Biochemist: The target is glycine cleavage system H protein: MNIPEDLRYTKDHEWVKLLDDGSTALAGITDFAQSELGDIVFVELKAPGTKLKAHEVFGTVEAVKTVADLFAPIAGELVGINEALDAAEVVNTDPYGEGWLVKIKVDDAKAVEELLDAASYRQLIGA

The starting minibinder is: SPLAKFSKEQQRRFMFLLVKRLLAKMRGEEGGGLSEEERAELERMKAQFSKEELAEIYEILRRRYPHPELEEVYEEEMEELR

Structure prediction before any mutation:
Amino acid sequence: MNIPEDLRYTKDHEWVKLLDDGSTALAGITDFAQSELGDIVFVELKAPGTKLKAHEVFGTVEAVKTVADLFAPIAGELVGINEALDAAEVVNTDPYGEGWLVKIKVDDAKAVEELLDAASYRQLIGA
Amino acid sequence: SPLAKFSKEQQRRFMFLLVKRLLAKMRGEEGGGLSEEERAELERMKAQFSKEELAEIYEILRRRYPHPELEEVYEEEMEELR
Repeated sequence: MNIPEDLRYTKDHEWVKLLDDGSTALAGITDFAQSELGDIVFVELKAPGTKLKAHEVFGTVEAVKTVADLFAPIAGELVGINEALDAAEVVNTDPYGEGWLVKIKVDDAKAVEELLDAASYRQLIGA
Repeated sequence: SPLAKFSKEQQRRFMFLLVKRLLAKMRGEEGGGLSEEERAELERMKAQFSKEELAEIYEILRRRYPHPELEEVYEEEMEELR
């Protein structure tokens, strides 16, 4: 189970990476989450320009077996979506890289530091 | 391709709504997958095609989303077009 040390995590199995501009974050689902969902058929996301509160649903993952909601890991504005998601299997094969989902312009960058680190997330999922 | 009358964005939207409905059907989910608005949007888009064109569109959808568990649903949808 891959859990990169340089990311932050939520109890809803999402990861966050604050980008070099200090105000935009990438977000996606964890390797654990994609393994639990199985084959992903498509991802449906709210449009760029959407304002999000922490924990607000911003999309869904449609897998063959089930549907899962995507929860905003931090408050902010959705400013980009990953156009490679037309080939949704990238979320299964590379969840931390090419399988990223959204860019969020965060309301408060300090909120990212309050999310789970890799050690805490590993303990949460029993890894 | 019968989808050529749609823009690239309309094609993407149409394909998403179609496969979302088929996944819900495969799972046996009542009302799952599509809202009232999404169902109306899908039906409006489908109405722009003949039955023969829709059968071709389902073949395109099957090739784009080649999941074995969807095969029976693809066959059921194409059979209903006859």

Structural biologist: All the structures and changes in binding here come from prediction, not measurement.

Biochemist: Is a candidate with binder mutations F16Y and L23D going to bind worse than the start?

Structural biologist: Yes, it is predicted to be far worse. Binder F16 and L23, in helix 1, both lie against target F42, and L23 also meets target V41. The candidate has no reliable bound structure. Burying aspartate against hydrophobic side chains is a likely cost, though the tyrosine may contribute.

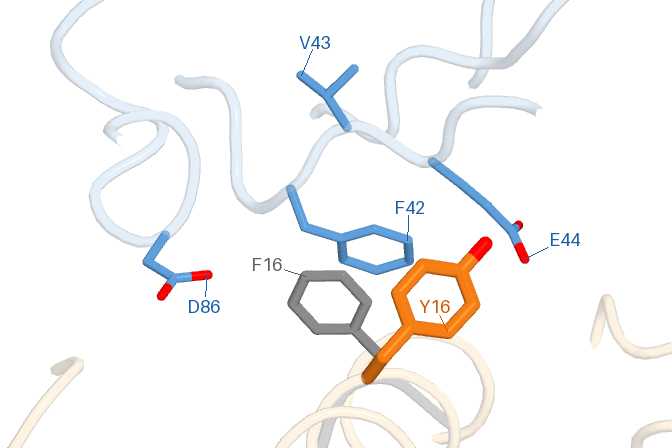
F16Y overlaid on the earlier pose, with the old side chain gray, the new one orange, and target F42, V43, E44 and D86 blue. In every panel, a dashed line is a polar contact in that particular model; the description keeps to bonds found in a majority of the models.

Biochemist: What should F16K with H67G do to target engagement?

Structural biologist: Probably weaken it. The binder gives up the aromatic ring on target F42 and the loop histidine covering target V41 and V64. Glycine has no side chain to fill that space and may loosen the loop, but the new arrangement is uncertain and neither mutation can be singled out.

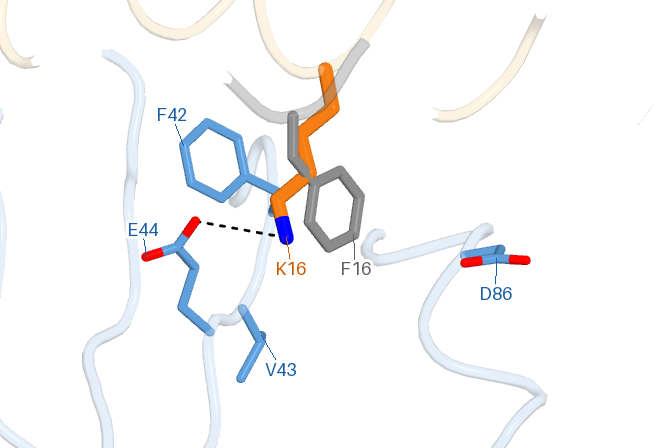
Binder F16K beside target F42, V43, E44 and D86.

Biochemist: Would E77M be preferred over the current lead?

Structural biologist: No, the lead is predicted to bind better. Binder E77, in helix 4, has no persistent contact with the target, and the candidate cannot be placed reliably. The contacts leave this loss unexplained.

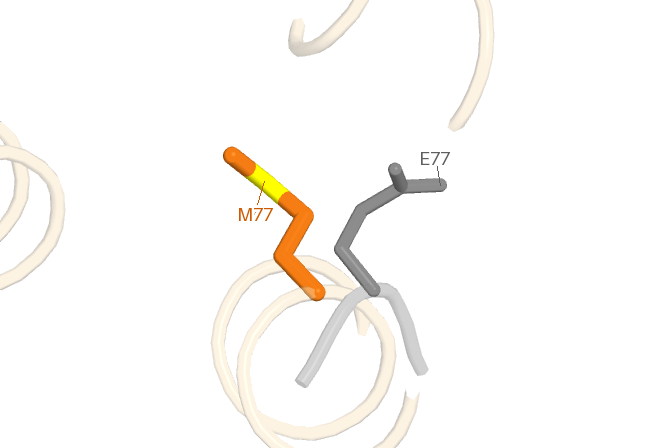
Binder E77M, with no target residue close enough to draw.

Biochemist: Which way does binding move with R64K and E69W?

Structural biologist: Downward, in the prediction. Binder R64, in helix 3, hydrogen-bonds to the backbone of target D86, while binder E69, in helix 4, rests against target V64. Lysine might miss that bond, or tryptophan might crowd the valine, but the modelled complex is too uncertain to tell.

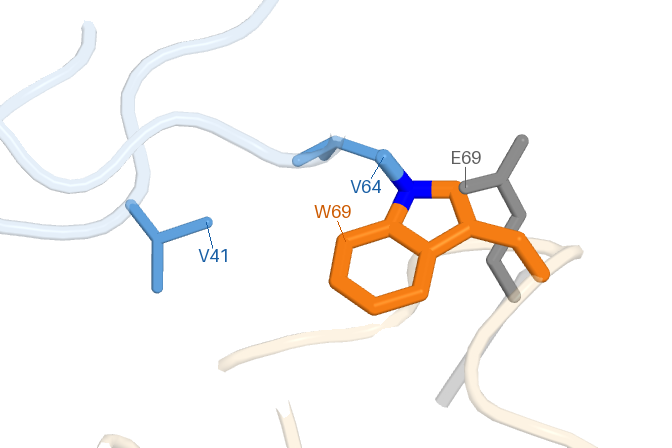
Binder E69W with target V41 and V64.

Biochemist: Does V19W with K20N retain less predicted affinity than the current lead?

Structural biologist: Yes, it is expected to retain much less. Both helix 1 residues touch target F42, and binder K20 also forms a salt bridge with target E44. No dependable pose emerges. Tryptophan may be too bulky here, and asparagine lacks both lysine's reach and its charge.

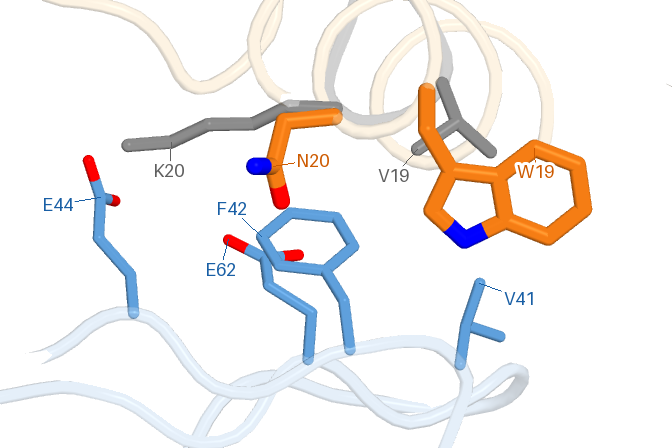
V19W and K20N overlaid on the earlier pose, with target V41, F42, E44 and E62.

Biochemist: Is R64K with Y65R going to bind worse?

Structural biologist: Yes, the prediction is weaker binding. Besides changing the arginine bonded to target D86, this replaces the binder's loop tyrosine, which lies on target V41. A charged group plausibly suits that valine less than an aromatic ring does, although the new contacts are unresolved.

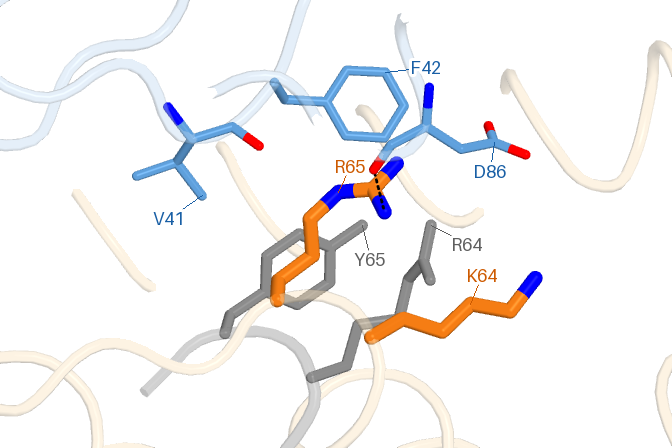
Binder Y65R and R64K with target V41, F42 and D86.

Biochemist: What consequence do you expect from R64K with H67G?

Structural biologist: Probably much weaker engagement. The binder's hydrogen bond to target D86 is at risk, its histidine over target V41 and V64 is gone, and no clear binding mode appears. These R64K candidates each carry a second mutation, so the lysine's own cost is unknown.

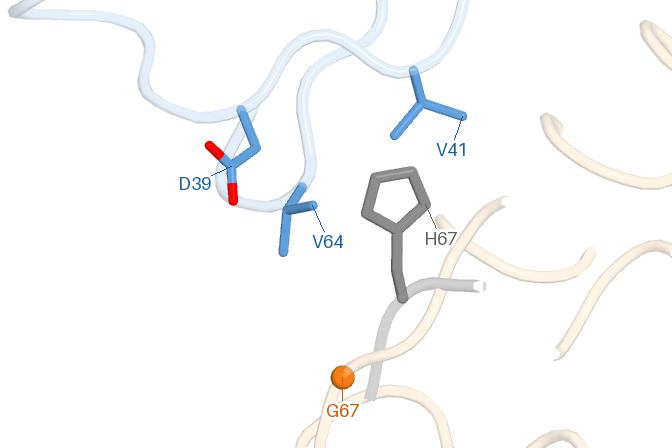
Binder H67G near target D39, V41 and V64.

Biochemist: Would R12Y with L23K be favored over the current lead?

Structural biologist: No, the lead is predicted to bind far better. Tyrosine cannot keep the salt bridge from binder R12, in helix 1, to target D86. Lysine brings charge to where binder L23 meets target V41 and F42. The pose is uncertain, but large losses accompany both charges at binder position 23, suggesting it needs a nonpolar residue.

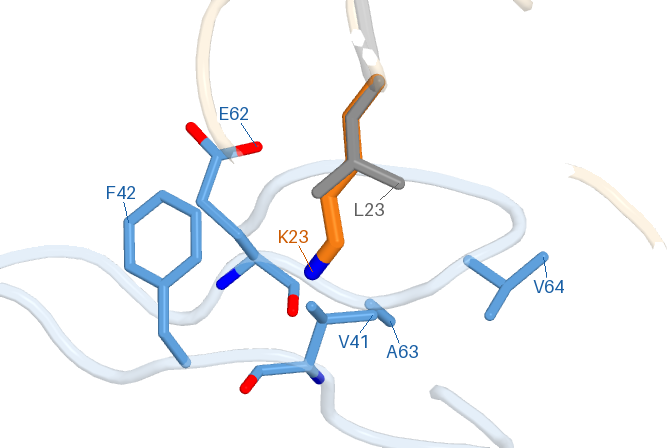
L23K overlaid on the earlier pose, with target V41, F42, E62, A63 and V64.

Biochemist: In which direction do R13N and E69S shift binding?

Structural biologist: Neither; predicted binding is about the same, so the starting design remains the lead. Binder position 13, in helix 1, loses its salt bridge to target E44, and binder S69 only grazes target V64. Meanwhile, binder H67 leaves target V41 to touch and hydrogen-bond with target D39. That may compensate, or the lost contacts may matter little.

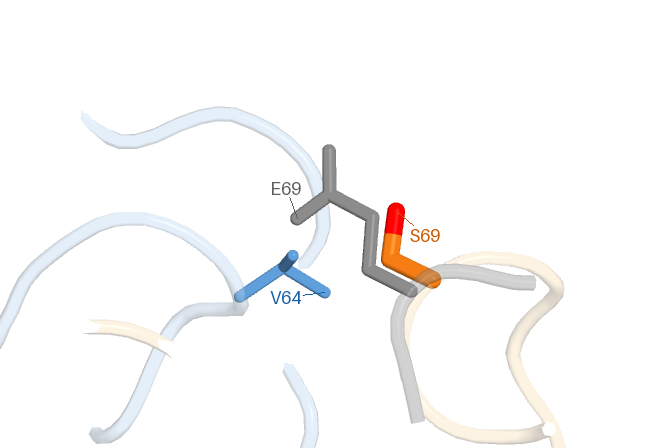
Binder E69S beside target V64.

Biochemist: Is H67Y expected to retain less affinity than the current lead?

Structural biologist: No, its predicted affinity is much higher, and it becomes the lead. The tyrosine keeps histidine's contacts with target V41 and V64 and extends to target D39. Its larger ring probably covers the two valines more fully. Helix 1 gains packing too: binder R12 against target D86, binder V19 against target V41, and binder L23 against target E62.

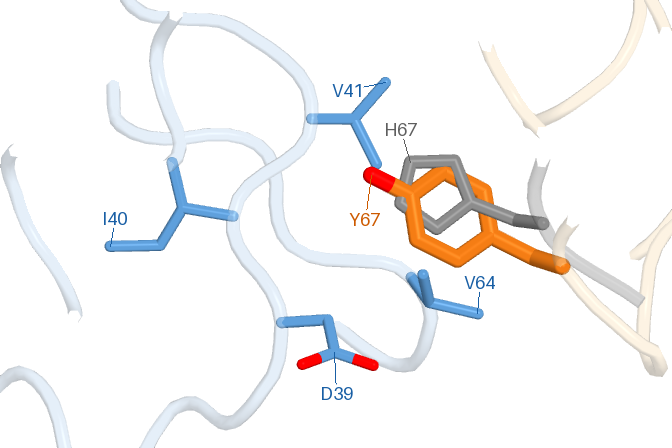
Binder H67Y with target D39, I40, V41 and V64.

Biochemist: Is Y67E going to bind worse than this lead?

Structural biologist: Yes, far worse by prediction. The binder loses the ring spanning target D39, V41 and V64, and its placement becomes unreliable. Glutamate offers the valines little hydrophobic surface and may be repelled by the aspartate.

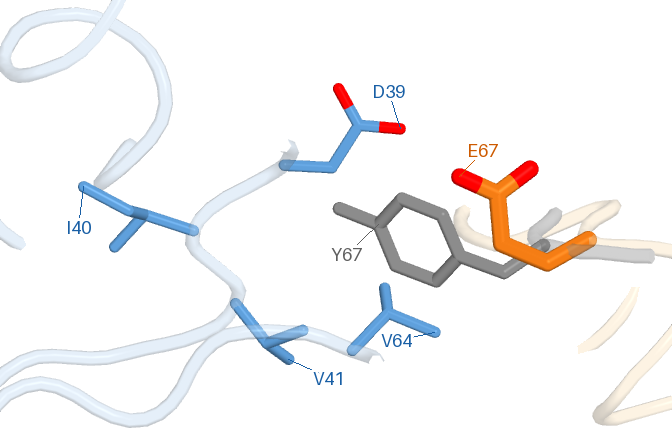
Y67E overlaid on the earlier pose, with target D39, I40, V41 and V64.

Biochemist: What do you predict for R12A with L23Y?

Structural biologist: Probably a large drop in engagement. Alanine removes the salt bridge to target D86, and tyrosine may not fit where binder L23 nestles among target V41, F42 and E62. There is no trustworthy pose to check. Binder position 23 never changes alone, so its size preference is an inference.

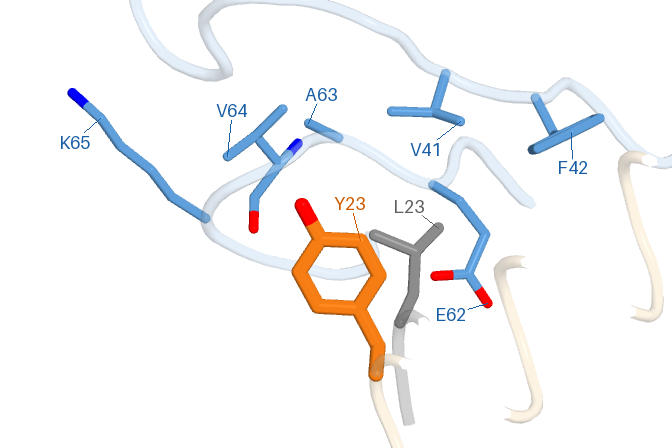
Binder L23Y with target V41, F42, E62, A63, V64 and K65.

Biochemist: Would V19Y with E69L be preferred over the current lead?

Structural biologist: No, the lead has far better computed binding. Binder V19 sits against target V41 and F42, and binder E69 against target V64. The candidate's geometry is unclear. Large losses accompany both tyrosine and tryptophan at binder position 19, hinting at limited room, though each comes with another mutation.

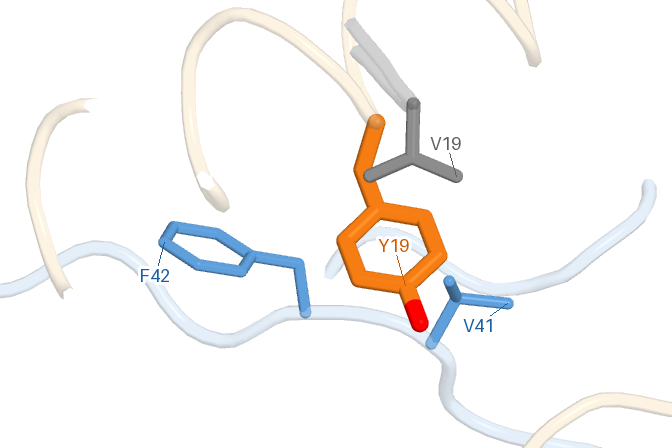
Binder V19Y beside target V41 and F42.

Biochemist: Which way does binding go with F16K and K46M?

Structural biologist: Upward: predicted binding improves, and both mutations join H67Y in the lead. Binder K16 touches target F42 and E44 as the phenylalanine does, and adds a salt bridge to that glutamate. Binder position 46, in helix 2, has no lasting target contact before or after. Elsewhere, binder R27 gains contact with target K65, binder L23 loses target F42, and binder R64 loses a salt bridge to target E89.

Lysine seems suited to laying its hydrocarbon stem against a ring while its tip reaches an acid, though the methionine may share the credit. The earlier loss with F16K could therefore reflect its partner, H67G.

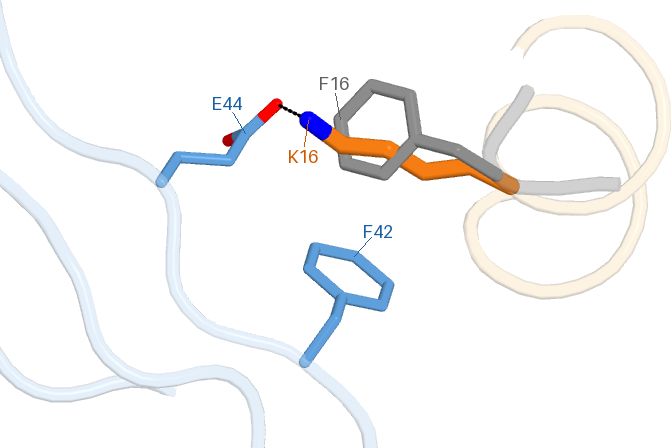
Binder F16K with target F42 and E44.

Biochemist: On this background, does E77M retain less predicted affinity than the lead?

Structural biologist: Yes, it is again computed to retain less. Neither glutamate nor methionine at this helix 4 position holds a target contact, so the interface offers no explanation.

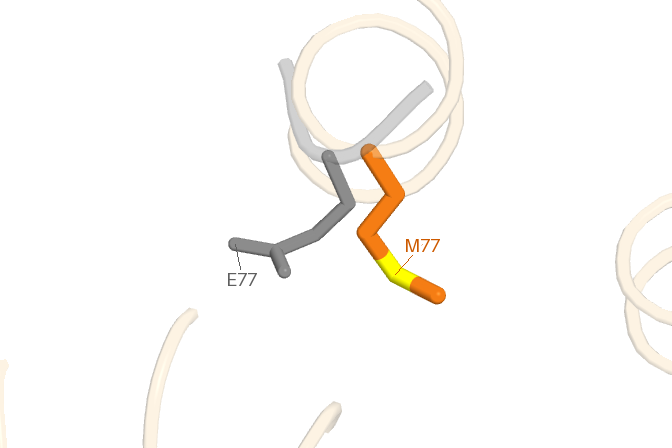
Binder E77M, with no target residue near enough to show.

Biochemist: Is E76R going to bind worse?

Structural biologist: No, it is expected to bind about equally, and the lead stays as it is. Neither side chain at this helix 4 position engages the target consistently, which may be why reversing the charge is tolerated.

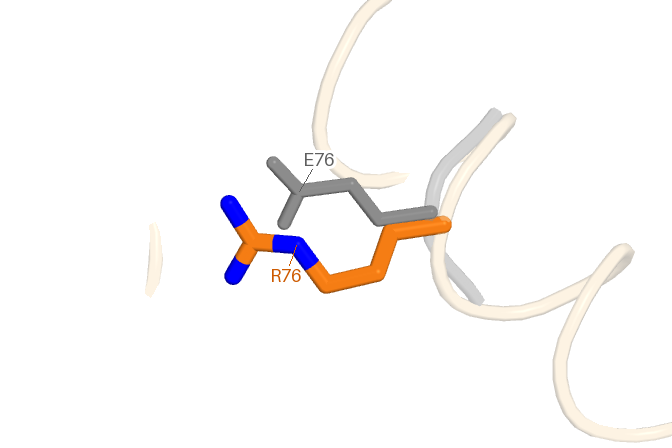
Binder E76R, with no target residue within drawing range.

Biochemist: What should M15R with R64E do to engagement?

Structural biologist: Probably strengthen it, and both mutations are carried forward. Binder position 15, in helix 1, has no stable target contact either way, and position 64 gives up its hydrogen bond to the backbone of target D86. Binder Y65 gains packing against target F42, while binder V19 loses target V41. These shifts do not clearly explain the gain or assign it to either mutation, but the hydrogen bond appears dispensable here.

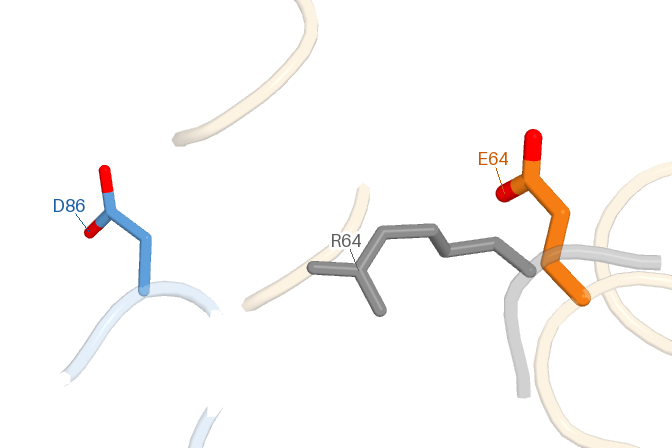
Binder R64E with target D86.

Biochemist: Would Y67A be favored over the current lead?

Structural biologist: No, the lead is predicted to bind far better. Alanine still touches target V64 but no longer reaches target D39 or V41, and binder Y65 loses contact with target F42. The ring at binder position 67 thus seems both to cover the target and to support its neighbor in the loop.

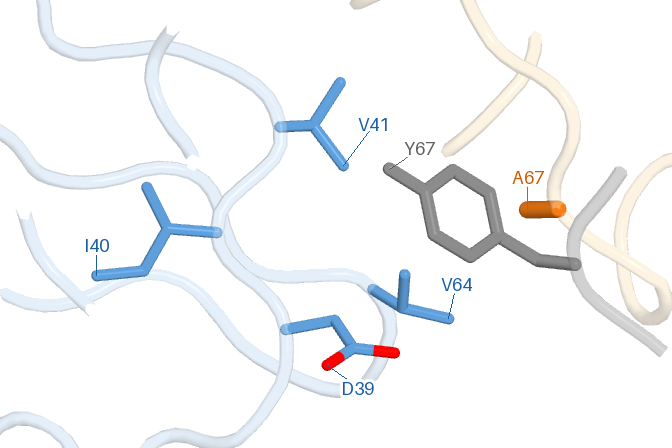
Binder Y67A with target D39, I40, V41 and V64.

Biochemist: Which design comes out best overall?

Structural biologist: The one carrying M15R, F16K, K46M, R64E and H67Y. It is predicted to bind far better than the start, with a confidently modelled interface.

Its sequence is: SPLAKFSKEQQRRFRKLLVKRLLAKMRGEEGGGLSEEERAELERMMAQFSKEELAEIYEILRREYPYPELEEVYEEEMEELR

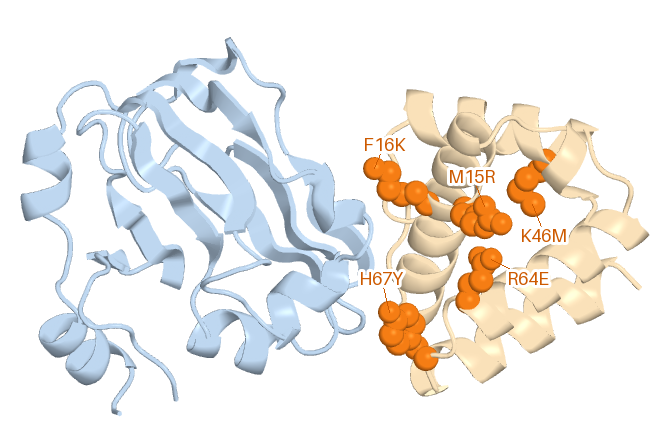
The whole final complex, with the target pale blue, the binder pale orange, and side chains that differ from the start as orange spheres.

Biochemist: So what does this target want from a binder?

Structural biologist: The predictions favor covering the hydrophobic patch of target V41, F42 and V64 while pairing positive side chains with the acids around it. The clearest preference is tyrosine at binder position 67, where histidine, glutamate and alanine all fare far worse. Binder V19, L23, M26 and Y65 complete the cover. Paired mutations suggest keeping position 19 small and nonpolar, 23 aliphatic and 65 aromatic.

Around the patch, binder K16 and K20 lie against target F42 and form salt bridges with target E44. Binder R12 pairs with target D86, while binder R27 pairs with target E62 and hydrogen-bonds to the backbone of target A63 and V64. Support for binder M26 and R27 comes from modelled contacts alone, and the original contacts of binder R13 and R64 appear expendable.

The predictions argue against losing the tyrosine at binder position 67 and, more tentatively, against large rings at 19, charge or extra bulk at 23, and a short neutral residue at 20. They also disfavor methionine in place of binder E77, even though that position makes no steady contact with the target.